A binder at this site has to cover exposed leucine, isoleucine, valine and methionine side chains, spread over a helix and neighbouring strands, while accommodating the acidic residues beside them. The target is a putative pterin-4-alpha-carbinolamine dehydratase, and the binder is a nanobody (VHH).

Target sequence: MTALTQMKCEACQADAPKVTDEELAELIRMIPDWGVQVRDGIMQLERVYKFKNFKLAMAFTNKLAELAEEEFHHPGILTEWGKVTVTWWSHSIKGLHKNDFIMAAKTDLLLD

Starting nanobody: EVQLVESGGGLVQPGRSLTLSCAASGFTVSSYIMGWYRQAPGKQRELVAAIIADATGYADSVKGRFTISRDNAKNSIYLQMNSLRPEDTALYYCARISASGDDGDNVWGQGTQVTVSS

In silico complex, binder last:
Amino acid sequence: MTALTQMKCEACQADAPKVTDEELAELIRMIPDWGVQVRDGIMQLERVYKFKNFKLAMAFTNKLAELAEEEFHHPGILTEWGKVTVTWWSHSIKGLHKNDFIMAAKTDLLLD
Amino acid sequence: EVQLVESGGGLVQPGRSLTLSCAASGFTVSSYIMGWYRQAPGKQRELVAAIIADATGYADSVKGRFTISRDNAKNSIYLQMNSLRPEDTALYYCARISASGDDGDNVWGQGTQVTVSS
Repeated sequence: MTALTQMKCEACQADAPKVTDEELAELIRMIPDWGVQVRDGIMQLERVYKFKNFKLAMAFTNKLAELAEEEFHHPGILTEWGKVTVTWWSHSIKGLHKNDFIMAAKTDLLLD
Repeated sequence: EVQLVESGGGLVQPGRSLTLSCAASGFTVSSYIMGWYRQAPGKQRELVAAIIADATGYADSVKGRFTISRDNAKNSIYLQMNSLRPEDTALYYCARISASGDDGDNVWGQGTQVTVSS
């Protein structure tokens, strides 16, 4: 967890080095509260965050939106009363990249 | 020398169960993203289940009915298929899934046929 949150996204640039297949398997162990979902044939990281109400869910959503703009890597966000569902994947590879794991770890930090 | 060998396919009646197996050689399955794809006649091959470390993911069409698992001691992955339907009829492939996102970069098995029919 801590190591990922200190890393910068590399997939923001077209020339970013690709992560090895072995590295992806290790990265998932660093974000144990996240699961994997297959949606439309694309593997995605997913976590559901729960809150007491819609106001708190929207506040979290706005913090996540700011983080996504700062890193220029953007998630799926579904905000409902009392919960926010977050998904990370990389469009350019139609699947999971190291950056998705970095962003998942930074998303967890938004809870403090 | 990297190989994936599937087994366990067959003809079954609707509502029955099958377990597919995939034995890997030349690499360690726990170090890679592994998955099951299927290709029905006249359709494109689709990812139905994936496992990365201990996390699993499923296509909506199979969620709740199919379970992917891994046995590190046997260097194998499995697909438990319950409540089979005729639309599950397909050639099922084991794959080591490439980070590239291009299916052509995956390592593929030969496939095992599953036919669900009365």

Numbering is sequential along each chain and follows no antibody scheme. However plausible they look, the structures and binding effects here are all computed, not measured.

In the starting model, binder I33, A50 and I97 gather around target M43, while binder Y32, I52 and A99 meet the helix that carries target D21 and L24. Each mutant is made from, and compared with, the current lead, which is initially this design.

## Mutant 1: A99->S

A99->S, in CDR3, gives a predicted loss and is dropped. The alanine rests against target L24 and forms a backbone hydrogen bond with target D21, whereas the serine mutant cannot be placed reliably. A hydroxyl may be unwelcome so close to the leucine.

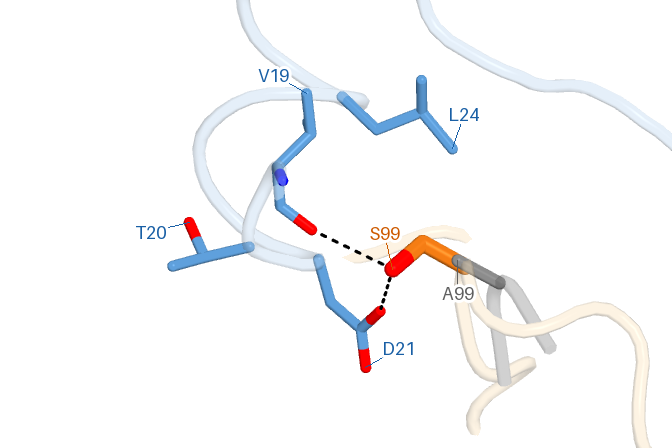
A99->S near target V19, T20, D21 and L24, with the old side chain gray, the new one orange and target residues blue. Here and below, any dashes link polar atoms that lie close in one sampled model; only those that persist from model to model count as bonds in the text.

## Mutant 2: S30->D

With S30->D in CDR1, predicted binding is essentially unchanged, so serine stays. It only grazes target R29, while aspartate makes a backbone hydrogen bond to that residue. The new bond may do no more than replace one to water.

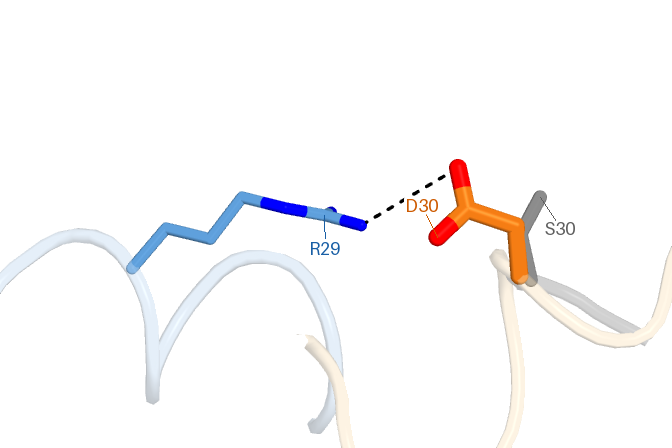
S30->D beside target R29.

## Mutant 3: I52->L + Y58->F

The CDR2 pair I52->L + Y58->F brings a large predicted loss and is discarded. Binder I52 lies against target L24, A25 and I28, and binder Y58 just brushes target V38. The mutant has no dependable bound model. Reshaping the more engaged residue is the likelier cause, but this pair cannot separate the edits.

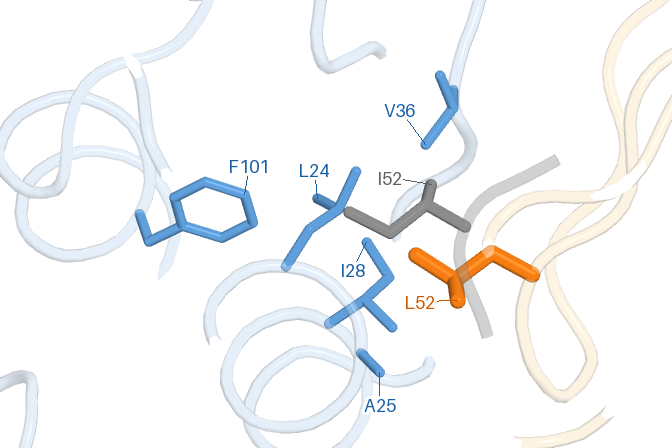
I52->L among target L24, A25, I28, V36 and F101.

## Mutant 4: I52->F

I52->F also produces a large predicted loss. Isoleucine's fit against the target helix gives way to an uncertain placement, perhaps because a rigid aromatic ring needs more room than is available. The current lead keeps I52.

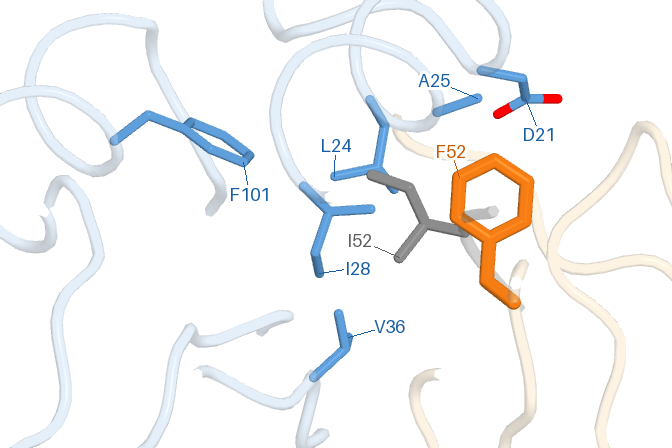
I52->F with target D21, L24, A25, I28, V36 and F101.

## Mutant 5: I52->W + A59->F

A large predicted loss follows I52->W + A59->F, and neither is kept. Both add bulk to CDR2, one against the target helix and the other where alanine skims target V38. No convincing complex emerges, and crowding at either position could be responsible.

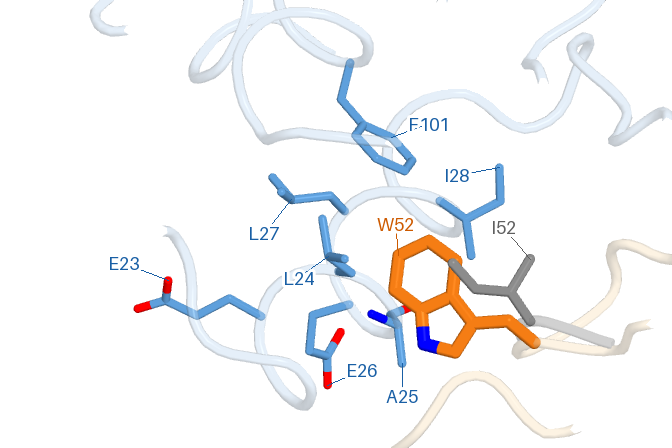
I52->W laid onto the earlier design's pose, near target L24, A25, I28 and F101.

## Mutant 6: A53->G + T56->L

A53->G + T56->L, both in CDR2, delivers a large predicted gain and becomes the current lead. Alanine's packing against target R29 is replaced by a glancing contact between glycine and target I28. Leucine, like the threonine before it, hardly reaches target V36.

The new packing appears elsewhere: binder S31 meets target E22, binder I33 meets target A25, and binder I52 meets target F101. Glycine's small size and flexibility may let the loops settle closer, although neither edit can be credited alone.

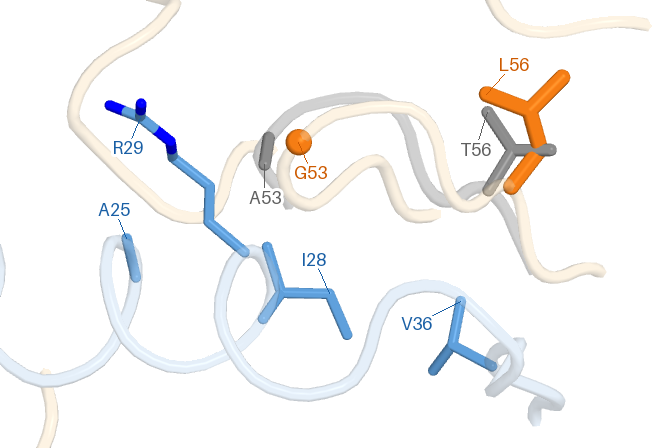
A53->G + T56->L with target A25, I28, R29 and V36.

## Mutant 7: A59->P + R96->H

Combining A59->P + R96->H leads to a large predicted loss, so the current lead stands. In that lead, A59 of CDR2 sits against target V38, and R96 of CDR3 lightly touches target D21. The mutant's position is unresolved. Proline might distort the backbone, or histidine might forfeit a useful positive charge near the aspartate.

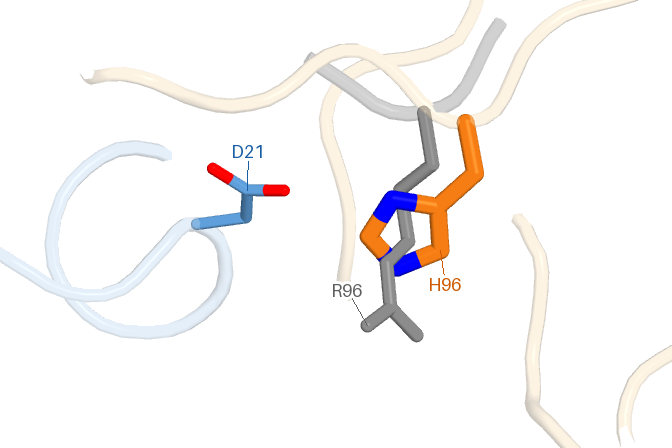
R96->H beside target D21.

## Mutant 8: I33->L + S98->R

I33->L + S98->R is set aside after a large predicted loss. I33, in CDR1, bridges target L24, A25 and M43, while S98, in CDR3, has only marginal contact with target D21. Leucine's different branching or arginine's length could upset the fit, but there is no trustworthy model of the new contacts.

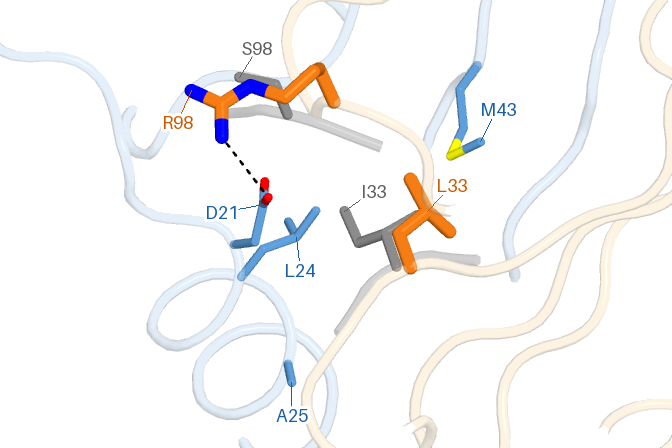
I33->L + S98->R with target D21, L24, A25 and M43.

## Mutant 9: I52->L

On its own, I52->L causes a large predicted loss and is rejected. In the current lead, isoleucine nestles among target A25, I28, V36 and F101; with leucine, the binder finds no clear placement. The two are isomers of similar hydrophobicity, which points to shape as the requirement. This edit may also have been enough to account for mutant 3.

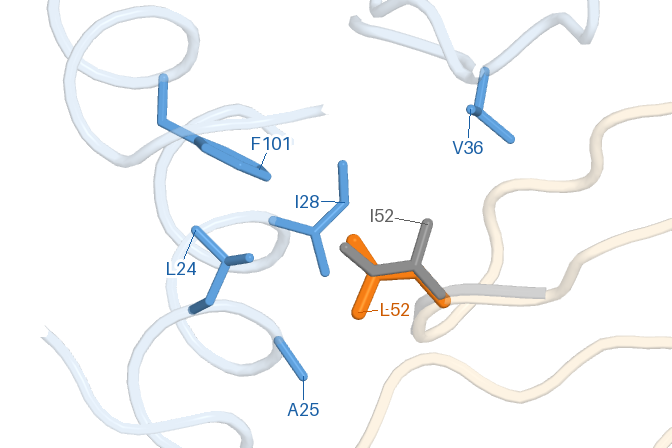
I52->L laid onto the earlier design's pose, among target L24, A25, I28, V36 and F101.

## Mutant 10: S100->Y + G101->E

For S100->Y + G101->E in CDR3, the result is a large predicted loss, and both are dropped. The original residues only skim target I93, so lost contacts do little to explain why the mutant cannot be docked with confidence. Added bulk, added charge or reduced loop flexibility could each contribute.

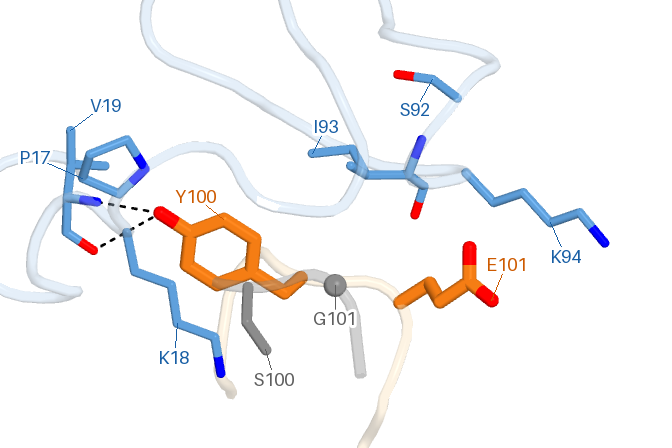
S100->Y + G101->E near target P17, K18, V19, S92, I93 and K94.

## Mutant 11: S31->H + A99->F

S31->H + A99->F incurs a large predicted loss and goes no further. Binder S31, in CDR1, lies against target E22, and binder A99 against target D21 and L24. The mutant's contacts are uncertain. Taken with A99->S, this suggests that position 99 has little spare room around its backbone hydrogen bond, though histidine may share the blame.

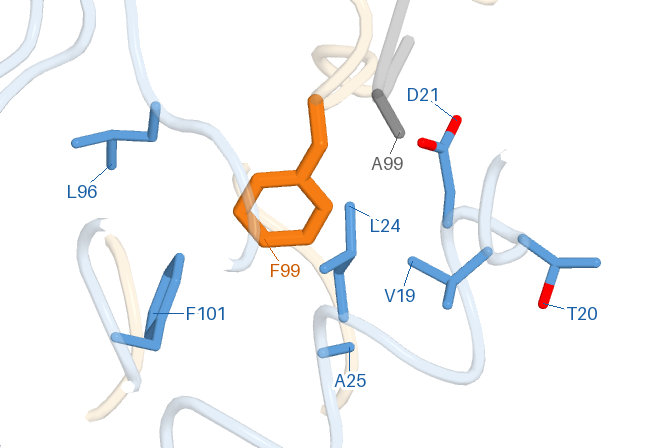
A99->F near target V19, D21, L24, L96 and F101.

## Mutant 12: D103->L

D103->L, in CDR3, yields a predicted gain and joins the current lead. Neither residue keeps up a contact with the target, so contacts do not explain the result. Removing a negative charge may ease longer-range repulsion from the site's acidic residues, or alter the loop's preferred shape.

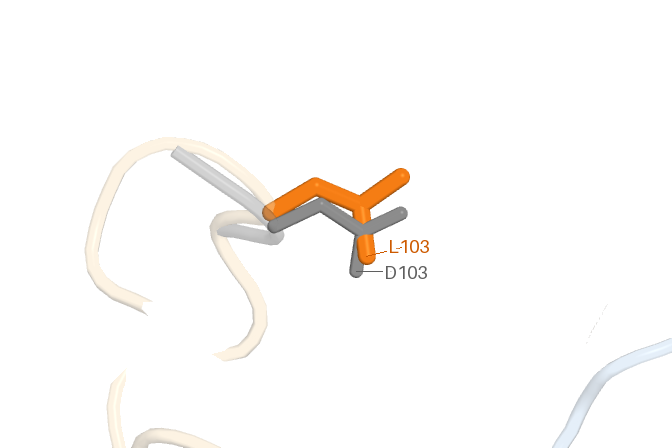
D103->L, with no target residue close enough to draw.

## Mutant 13: I33->W + A59->I

I33->W + A59->I ends in a large predicted loss, leaving the current lead in place. Binder I33 fits against target L24, A25 and M43, while binder A59 now only grazes target V38. The enlarged side chains give no reliable complex. As in mutant 8, disturbing I33 is a plausible cause, but a second edit clouds the attribution.

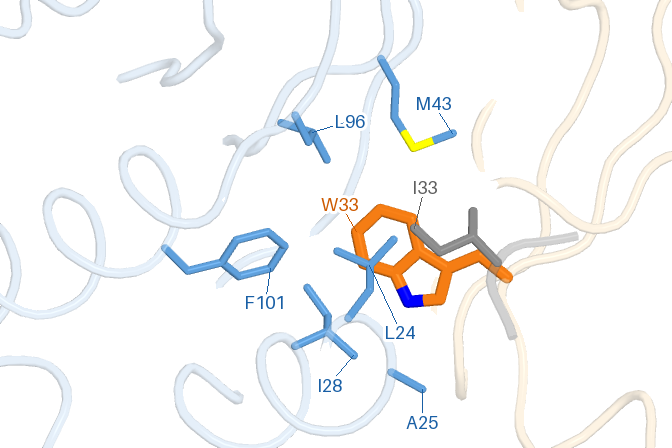
I33->W among target L24, A25, I28, M43, L96 and F101.

## Mutant 14: S31->D

The single edit S31->D shows a large predicted loss and is not retained. Serine sits against target E22, so aspartate would bring two carboxylates together. Repulsion is a reasonable inference, though the mutant's binding geometry is undetermined.

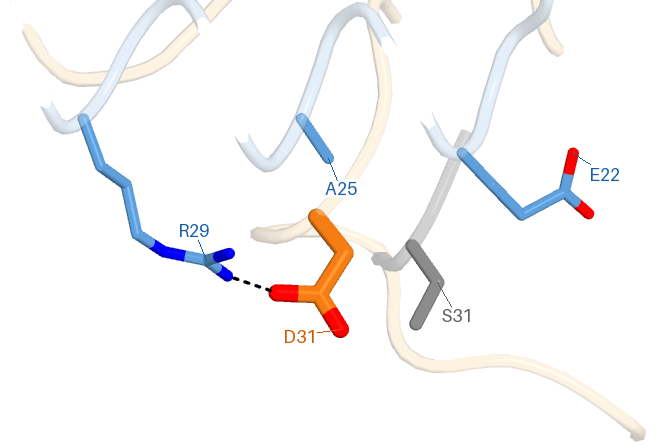
S31->D with target E22, A25 and R29.

## Mutant 15: Y58->R

A large predicted loss accompanies Y58->R, so tyrosine stays. Its faint contacts with target Q37 and V38 hardly explain why the arginine mutant lacks a credible bound model. The ring may help support CDR2 itself.

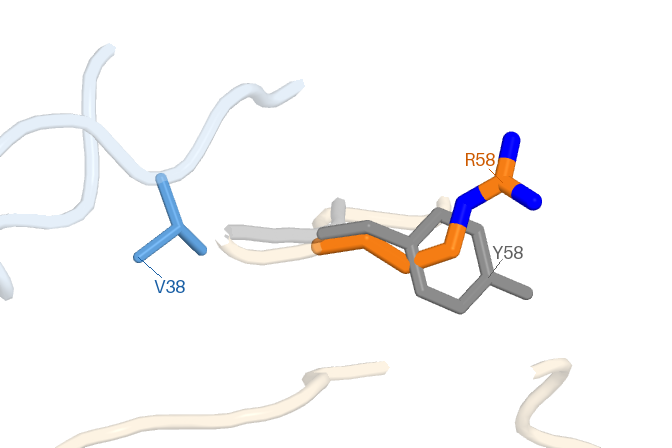
Y58->R laid onto the earlier design's pose, beside target V38.

## Mutant 16: I97->V

I97->V, in CDR3, leaves predicted binding about level and is not adopted. Both side chains lean on target M43. Valine keeps isoleucine's beta branch, and the missing carbon appears dispensable here.

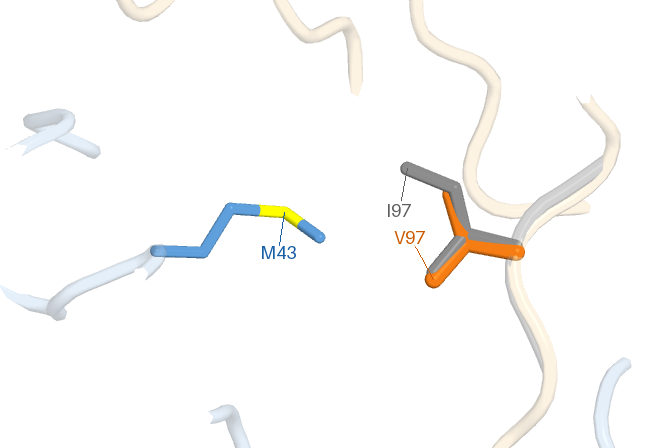
I97->V beside target M43.

## The final design

The best design overall carries A53->G + T56->L + D103->L, for a large predicted gain over the start.

Final sequence: EVQLVESGGGLVQPGRSLTLSCAASGFTVSSYIMGWYRQAPGKQRELVAAIIGDALGYADSVKGRFTISRDNAKNSIYLQMNSLRPEDTALYYCARISASGDLGDNVWGQGTQVTVSS

Its interface is modelled with moderate confidence. Binder Y32 lies against target D21 and E22, binder A55 against target V36, and framework L47 against target V38 and M43. Framework K63 hydrogen-bonds to target Q37.

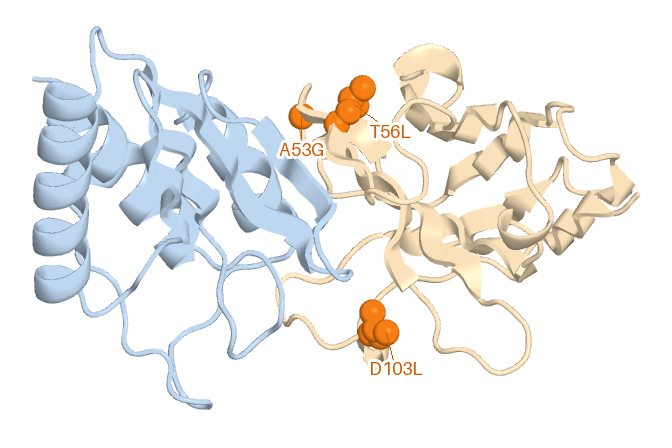
The final complex, with the target pale blue, the binder pale orange and side chains that differ from the start as orange spheres.

## What this target wants

The predictions favor a close-fitting aliphatic surface, with binder I33 and I52 against the target helix and binder L47, A50 and I97 around target M43. Position 52 prefers isoleucine to leucine or phenylalanine, whereas position 97 also accepts valine. The case for I33 rests on its contacts and on paired edits.

Near target D21 and E22, the models favor a small, neutral serine at binder position 31 and alanine at 99, with its backbone hydrogen bond. They also favor binder G53 and L56 together, and leucine over aspartate at 103. The changes they argue against are extra bulk at the closely packed positions, an acidic side chain facing target E22, and arginine in place of binder Y58.